The target is the cell filamentation protein Fic from Corynebacterium, possibly a single domain of it.

Target sequence: MTPEQLLLVAREFCAQHKVTVTNFGALVAAASLSTAKMEGIAIHGNRVQAARAMRDLLVAYPALNAHNDAFATVCARVYMEIEDRLSLR

Starting nanobody (VHH), numbered sequentially along the chain: QVQLVESGGGLVQAGGSLRLSCAASGLTSIIFRLGWFRQAPGKEREFVAAITYSGRTYYADSVKGRFTISRDNSKNTQYLQMNSLKPEDTAVYYCAARSLVTGYGVDEADYWGQGTQVTVSS

Co-folded model of the target and the binder:
Amino acid sequence: MTPEQLLLVAREFCAQHKVTVTNFGALVAAASLSTAKMEGIAIHGNRVQAARAMRDLLVAYPALNAHNDAFATVCARVYMEIEDRLSLR
Amino acid sequence: QVQLVESGGGLVQAGGSLRLSCAASGLTSIIFRLGWFRQAPGKEREFVAAITYSGRTYYADSVKGRFTISRDNSKNTQYLQMNSLKPEDTAVYYCAARSLVTGYGVDEADYWGQGTQVTVSS
Repeated sequence: MTPEQLLLVAREFCAQHKVTVTNFGALVAAASLSTAKMEGIAIHGNRVQAARAMRDLLVAYPALNAHNDAFATVCARVYMEIEDRLSLR
Repeated sequence: QVQLVESGGGLVQAGGSLRLSCAASGLTSIIFRLGWFRQAPGKEREFVAAITYSGRTYYADSVKGRFTISRDNSKNTQYLQMNSLKPEDTAVYYCAARSLVTGYGVDEADYWGQGTQVTVSS
């Protein structure tokens, strides 16, 4: 997930919950964590581990002025849907 | 403002094909699952198909193998290719969108189009 994609999620969440982004660095960090690699090797074993890591980061390092636990859950939900591979039918 | 506009409905003979289109506006495509529902006269609205941003697809058992859903994220548009049509496919077909901010249900929707009539004659 890119920082730009995560910002789109944040904008929709903020509109629905009447909150604001107060820390854009948290969005960049969470998005970067979701695709993080060390020595060319992904640091997460699977999509679920990456989604959980991103959620936990956003709980610990809030991006919004309120509702960050709910926002972190939504971000993980969106991550799971967009990082799912296309079905070959 | 979210708006969903269907097109492509009409009259077709059994065994024929139709392609429905739905143009969406006011959506941030990454957070919306798109889909189709249908309602025949005197029946409840039923799920037909859904597609995720990444292209994962879901179908009702009654249409599997005959209908194909697709989406073009750059145009914020989805399509339903309906092949081997049967008289029982006759219904009003609704374009639908589900916000992932509210939940994950494949058979649920937050936004609806006005519908397009599909009639399959014997």

All structures and outcomes here are predictions from a structural model, and none has been verified by measurement.

The S54D variant, set against the starting nanobody, is a weaker predicted binder of the target. In CDR2, S54 hydrogen-bonds to the backbone of target E81, whereas the variant cannot be placed reliably on the target. Aspartate probably suffers from bringing negative charge close to the target's acidic E81 and D84. The starting nanobody remains the incumbent, the design each new one is built from and compared with.

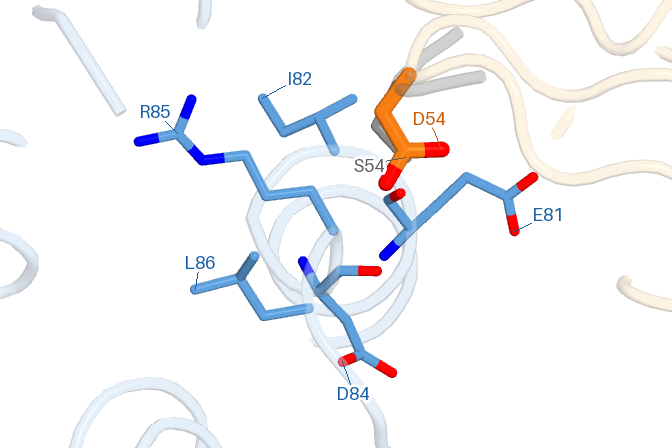
S54D near target E81, I82 and D84, with the old side chain in gray, the new one in orange and target residues in blue. Throughout, dashed lines are the polar contacts of just the one model drawn; the discussion ignores those that don't recur across predictions.

I30L+R56F+S99P is likely a setback. In the incumbent, I30 of CDR1 rests against target Q5 and I82, R56 of CDR2 forms a salt bridge with target D84, and S99 of CDR3 grazes target Q16. The model finds no convincing arrangement for the variant. Phenylalanine cannot make the salt bridge and proline constrains the loop backbone, so either could contribute.

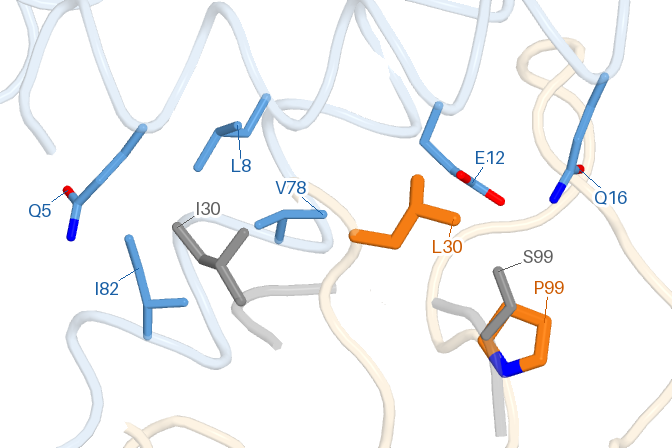
I30L and S99P, laid onto the incumbent's pose, with target Q5, E12, Q16 and I82.

In silico, I31V+Y53V+Y59L should leave affinity for the target about the same. Shortening I31 in CDR1 keeps its contacts with target V9 and E12 but loses V78. In CDR2, V53 gives up the tyrosine's contact with target I82, and position 59 has no lasting contact with either side chain. The lost contacts seem dispensable here, but the incumbent stays.

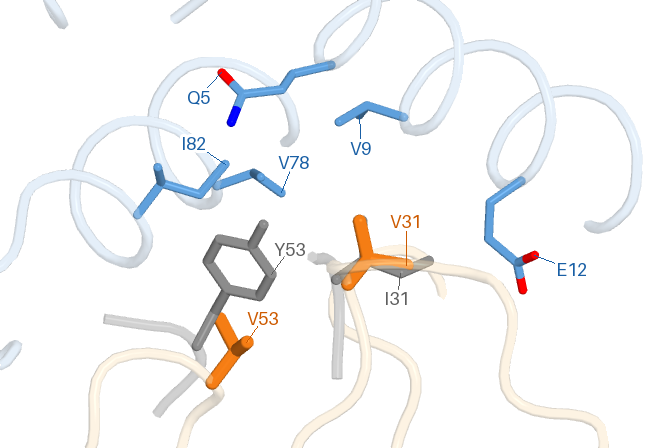
I31V and Y53V with target V9, E12, V78 and I82.

Next to the incumbent, the V101D+T102Y+G103R variant is predicted to bind the target worse, and its placement is uncertain. In the incumbent's CDR3, V101 sits against target F13, Q16 and V74, while T102 and G103 only brush target Q16 and R77, respectively. Aspartate puts a charge on a largely hydrophobic patch, and arginine adds bulk and like charge near target R77. Both are plausible costs, though this design cannot separate them.

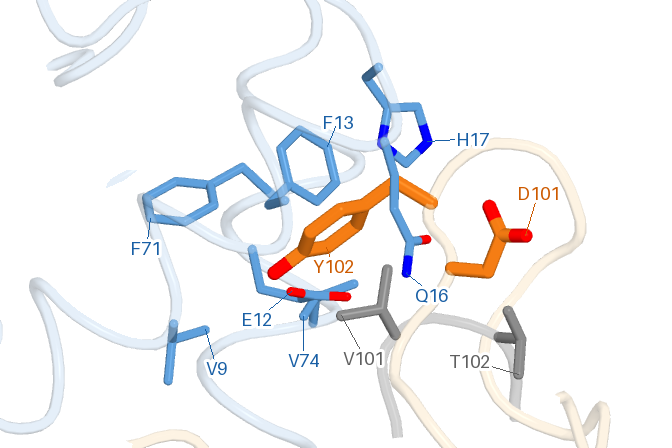
V101D and T102Y, laid onto the incumbent's pose, with target F13, Q16 and V74.

The binder bearing I31L+S99N is expected to engage the target far more tightly than the incumbent does. L31 keeps the contacts with target V9 and E12 and drops V78. Where serine only skimmed target Q16, N99 hydrogen-bonds to target E12, a good partner for its amide. Binder T102 also gains a hydrogen bond to target Q16, while binder L100 leaves target V78 and binder R56 comes near the like-charged target R47. The new hydrogen bonds may explain the gain, but neither substitution is tested alone. Both carry forward in the new incumbent.

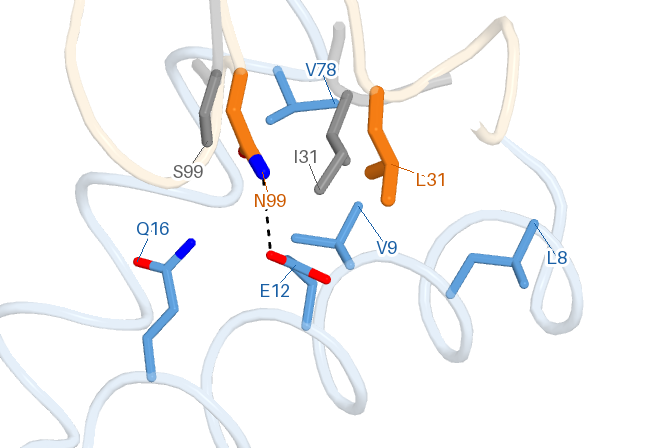
I31L and S99N with target V9, E12, Q16 and V78.

The I30F+F32Y+D107Y variant is set against the incumbent, and its computed binding is superior. F30 retains the isoleucine's contacts with target Q5 and I82 and extends to L8, V9 and V78, although binder L31 loses target E12. Positions 32 and 107 make no sustained target contact before or after. An aromatic ring covering more of the nonpolar helix surfaces is the most visible explanation, but the tyrosines could help indirectly. All three substitutions enter the incumbent.

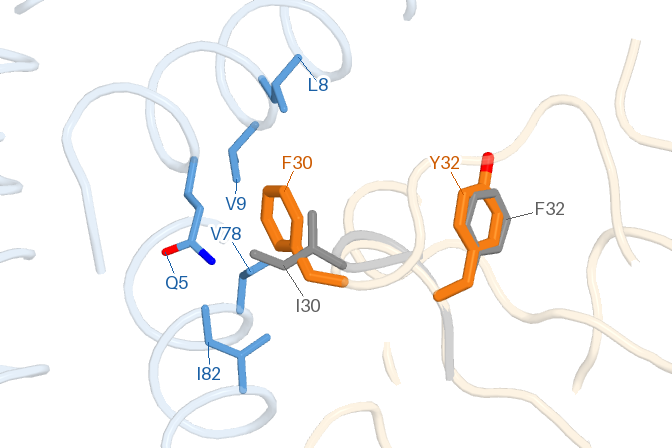
I30F and F32Y with target Q5, L8, V9, V78 and I82.

The L31Y+Y53R+Y104S variant is a much weaker predicted binder than the incumbent. Y31 adds target L8, E12 and V78 to the leucine's contact with V9, and hydrogen-bonds to E12. However, R53 loses target I82, and S104 in CDR3 loses target R77. Binder V101 and T102 pick up target V9 and E12, respectively, T102 loses its hydrogen bond to target Q16, and binder R98 approaches the like-charged target R77. The extra contacts at position 31 may come at the price of a displaced CDR3.

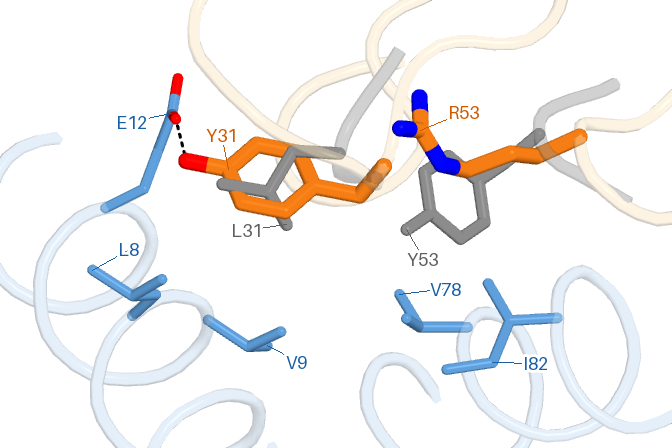
L31Y and Y53R with target L8, V9, E12, V78 and I82.

T28Q+F30L+V101I is likely a step backward. Position 28 in CDR1 only grazes target L8 either way, and L30 loses the ring's contacts with target V9 and V78. I101 keeps target E12 and F13, trades V74 for Q16 and gains a backbone hydrogen bond with R77. Binder L31 regains target E12, but the hydrogen bonds from binder N99 to target E12 and binder T102 to target Q16 both disappear. These conservative hydrophobic swaps may be enough to disturb the polar contacts nearby.

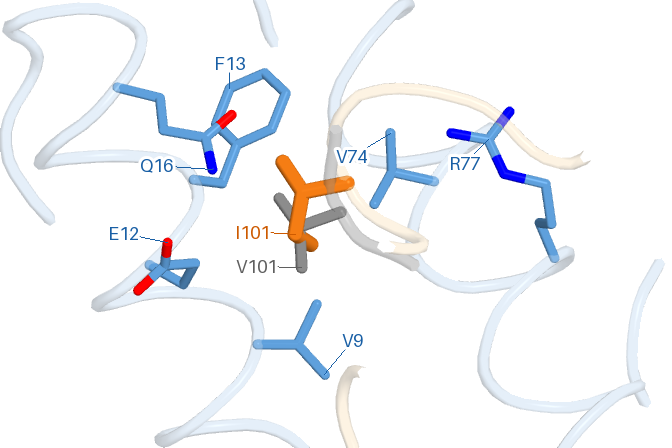
V101I with target E12, F13, Q16, V74 and R77.

In silico, S54Q should raise affinity for the target. The serine hydrogen-bonds to the backbone of target E81 and touches I82 and D84. Glutamine bonds instead to the backbone of target I82 and lies along D84 and R85. Binder R56 gains target L86 and moves away from target R47, and binder N99 settles against target E12, while binder F30 loses target V78. A longer, neutral hydrogen-bonding side chain appears to suit the place where the target's helix gives way to a loop. S54Q joins the incumbent.

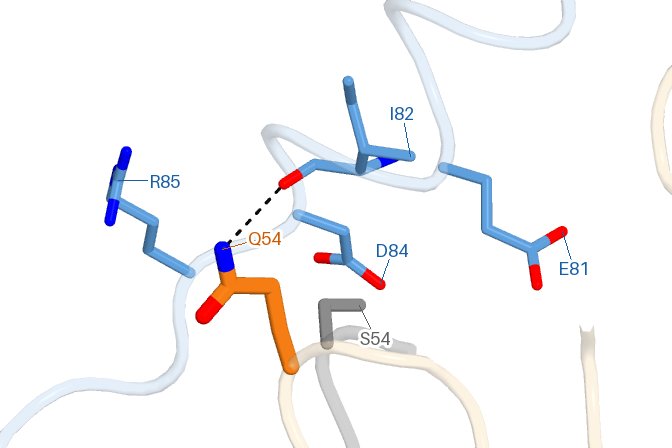
S54Q with target E81, I82, D84 and R85.

Next to the incumbent, the F30D+V101D variant is predicted to bind far worse, and no dependable complex emerges. In the incumbent, F30 covers target Q5, L8, V9 and I82. Binder V101 meets target E12, F13 and V74 and makes a backbone hydrogen bond with R77. Both sites are largely nonpolar, so shielding a carboxylate from water is probably costly at either, and target E12 could also repel D101.

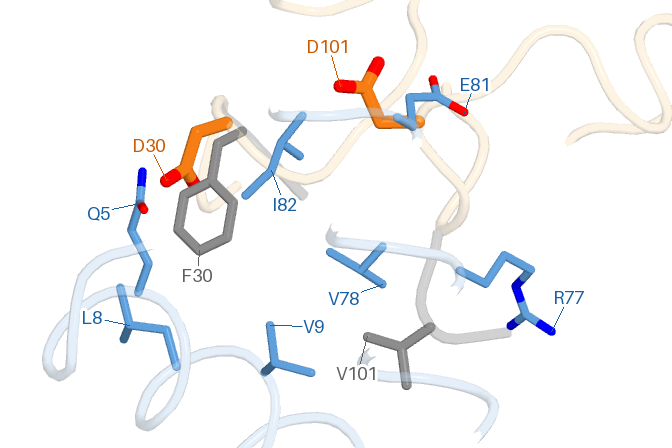
F30D and V101D, laid onto the incumbent's pose, with target Q5, L8, V9, R77 and I82.

The binder bearing G55N is expected to engage the target about as tightly as the incumbent does. Glycine and asparagine alike make only glancing contact with target L86. This CDR2 position seems to lie at the rim, where an amide fits but adds little. The incumbent keeps G55.

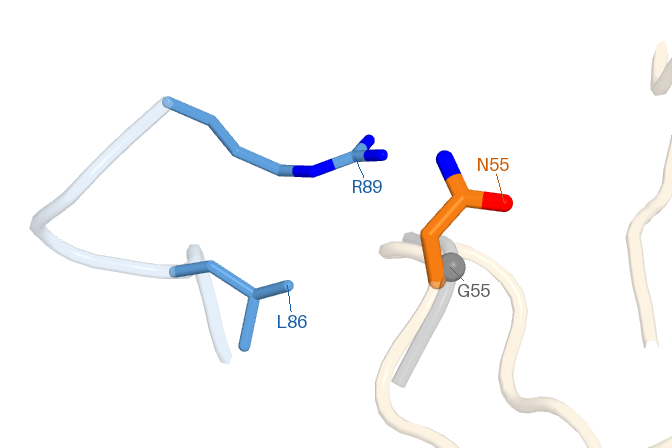
G55N with target L86 and R89.

The N99L+Y104S variant is set against the incumbent, and its computed binding is inferior. L99 still touches target E12 but cannot hydrogen-bond to it, and S104 still meets target R77 with a much smaller side chain. Binder F30 gains target V78 and binder R33 nestles against target E81, but binder Q54 loses target R85 and binder R56 nears target R47 again. The missing hydrogen bond and the missing aromatic ring could each account for the decline.

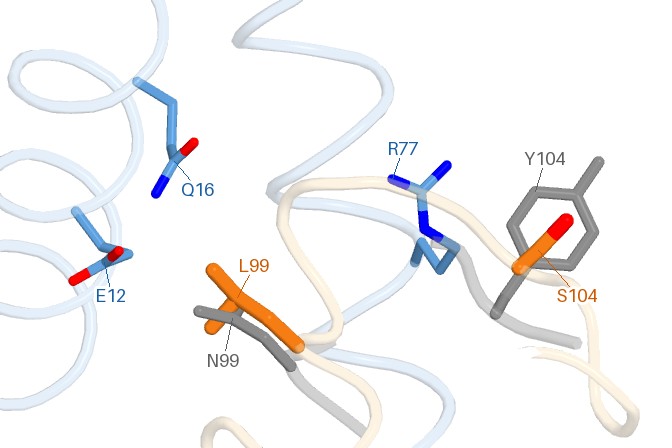
N99L and Y104S with target E12, Q16 and R77.

The F30L+L31F+R56Y variant, set against the incumbent, is a far weaker predicted binder, and the model cannot settle on where it sits. The substitutions shrink the side chain covering target Q5, L8, V9 and I82 and enlarge its neighbor against target V9. They also remove the arginine that pairs with target D84 and leans on L86. Disturbing CDR1 and CDR2 together may leave too little support.

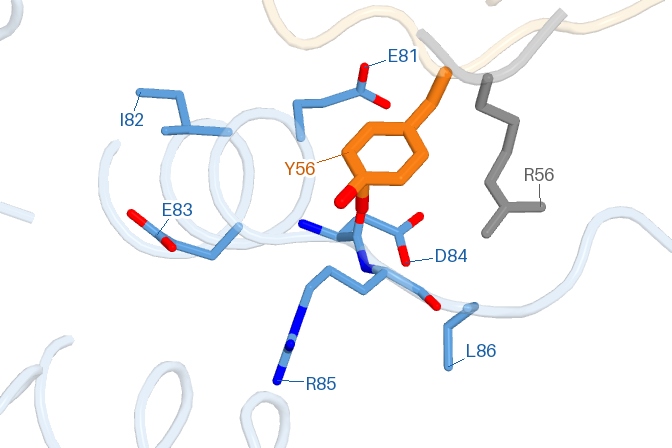
R56Y with target E81, D84, R85 and L86.

L100W is likely a major setback. In CDR3, L100 lies against target E81 while its backbone hydrogen-bonds to target R77. The tryptophan variant has no trustworthy pose. The indole is probably too large to fit against this helix while keeping the backbone within bonding distance.

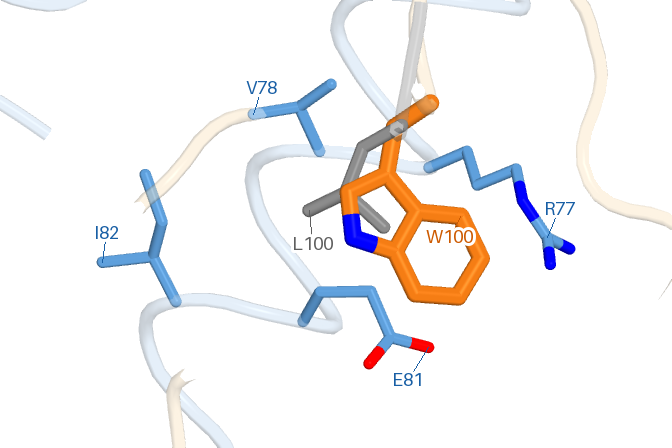
L100W with target R77, V78, E81 and I82.

In silico, Q54E should sharply lower affinity for the target. Glutamate merely touches target I82, losing the hydrogen bond to that residue's backbone and the contacts with D84 and R85. It has nearly the shape of glutamine, but it cannot donate a hydrogen bond to a backbone carbonyl and is negatively charged. Together with S54D, this suggests that the acidic surroundings disfavor a carboxylate of either length.

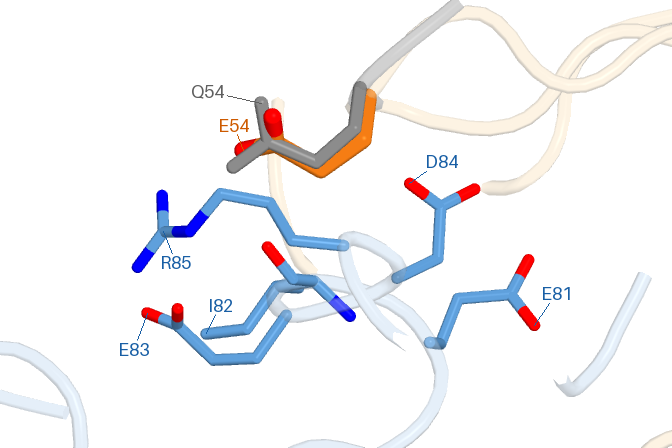
Q54E with target E81, I82, D84 and R85.

Next to the incumbent, the Y53M+R56S+V101Y variant is predicted to bind much worse, with no well-defined position on the target. Y53 has only a faint contact with target I82 by this stage, so the other substitutions are the likelier causes. Serine forfeits the salt bridge to target D84, and tyrosine may overfill the space that valine occupies beside target E12, F13 and V74.

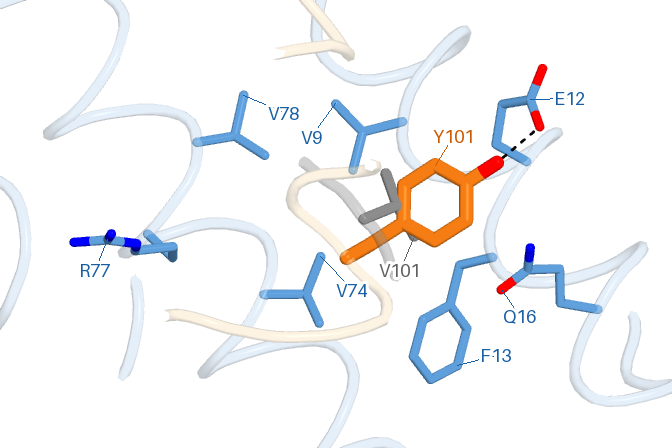
V101Y with target E12, F13, V74 and R77.

The binder bearing L100A+G103N is expected to engage the target far less tightly than the incumbent does, and its docking is unresolved. Alanine removes most of the side chain that lies against target E81. G103 only brushes target R77, but glycine may permit a loop shape that asparagine strains. Alongside L100W, the result is consistent with a need for a medium-sized side chain at position 100, although the alanine is not tested alone.

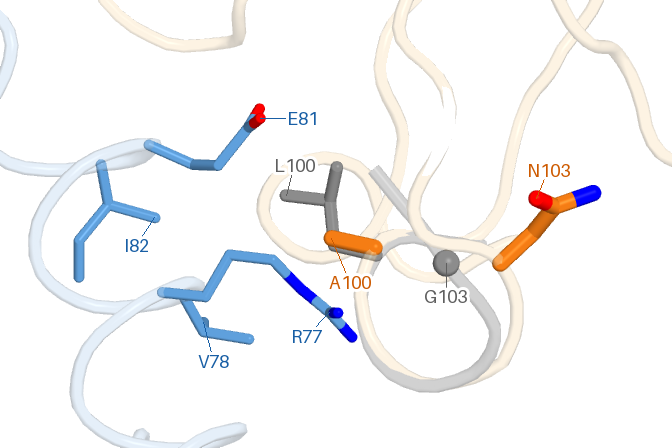
L100A and G103N with target R77, V78, E81 and I82.

The R56E variant is set against the incumbent, and its computed binding is inferior. Glutamate forms a salt bridge with target R47, replacing the arginine's bridge to D84 and contact with L86. Binder F30 regains target V78, but binder N99 sits less snugly against target E12, and binder Q54 loses both target R85 and its hydrogen bond to the target I82 backbone. The D84 pairing seems the more useful, perhaps because it also holds Q54 in place.

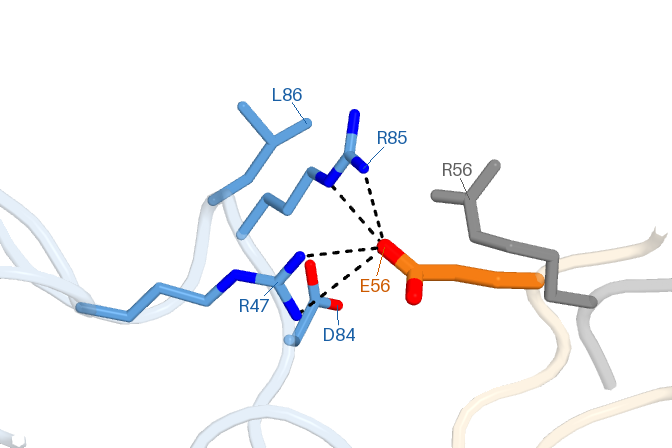
R56E with target R47, D84 and L86.

The F30L+L31K variant is a much weaker predicted binder than the incumbent and yields no credible complex. Leucine offers less surface than the ring that spans target Q5, L8, V9 and I82. Lysine brings a charge to the nonpolar contact with target V9, and any attraction to nearby target E12 apparently fails to compensate.

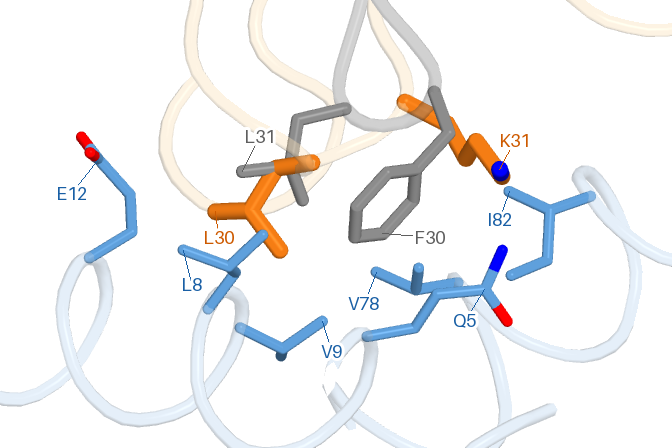
F30L and L31K, laid onto the incumbent's pose, with target Q5, L8, V9, E12 and I82.

The best design overall carries I30F+I31L+F32Y+S54Q+S99N+D107Y. It is predicted to bind far better than the starting nanobody, and its interface is modelled with confidence.

Final sequence: QVQLVESGGGLVQAGGSLRLSCAASGLTSFLYRLGWFRQAPGKEREFVAAITYQGRTYYADSVKGRFTISRDNSKNTQYLQMNSLKPEDTAVYYCAARNLVTGYGVYEADYWGQGTQVTVSS

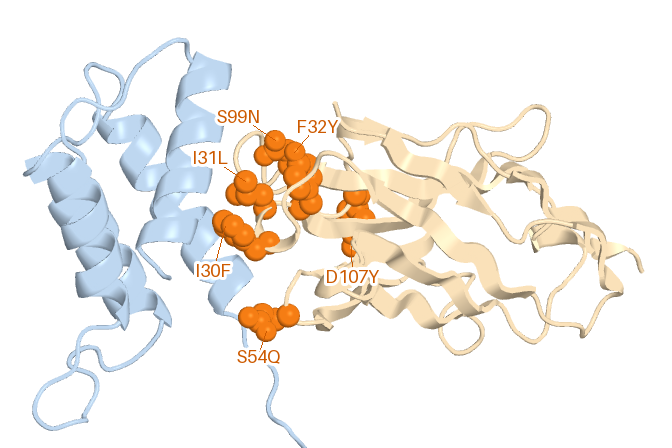
The final complex, with the target in pale blue, the binder in pale orange and side chains that differ from the start as orange spheres.

Against this target, the predictions favor hydrophobic coverage of the helices with well-placed polar contacts around it. In CDR1, that means an aromatic F30 over target Q5, L8, V9 and I82, an aliphatic L31 against target V9, and a positive R33 paired with target E81. In CDR2, T52 rests against target E81, a neutral amide at 54 bonds to the target I82 backbone, and a positive R56 pairs with target D84.

In CDR3, the favored pattern has N99 and T102 hydrogen-bonding to target E12 and Q16, respectively. Between them, a medium-sized L100 lies against target E81 and a compact V101 against target F13 and V74, and both make backbone hydrogen bonds with target R77, which Y104 also contacts. Binder positions 55 and 59, and 53 in some contexts, look more tolerant.

The clearest things to avoid, each predicted from a single substitution, are acids at binder positions 54 and 56 and tryptophan at 100. Combined substitutions also argue, less directly, against charge at 30, 31 or 101, aromatic bulk at 31 or 101, and smaller side chains at 30, 100 or 104.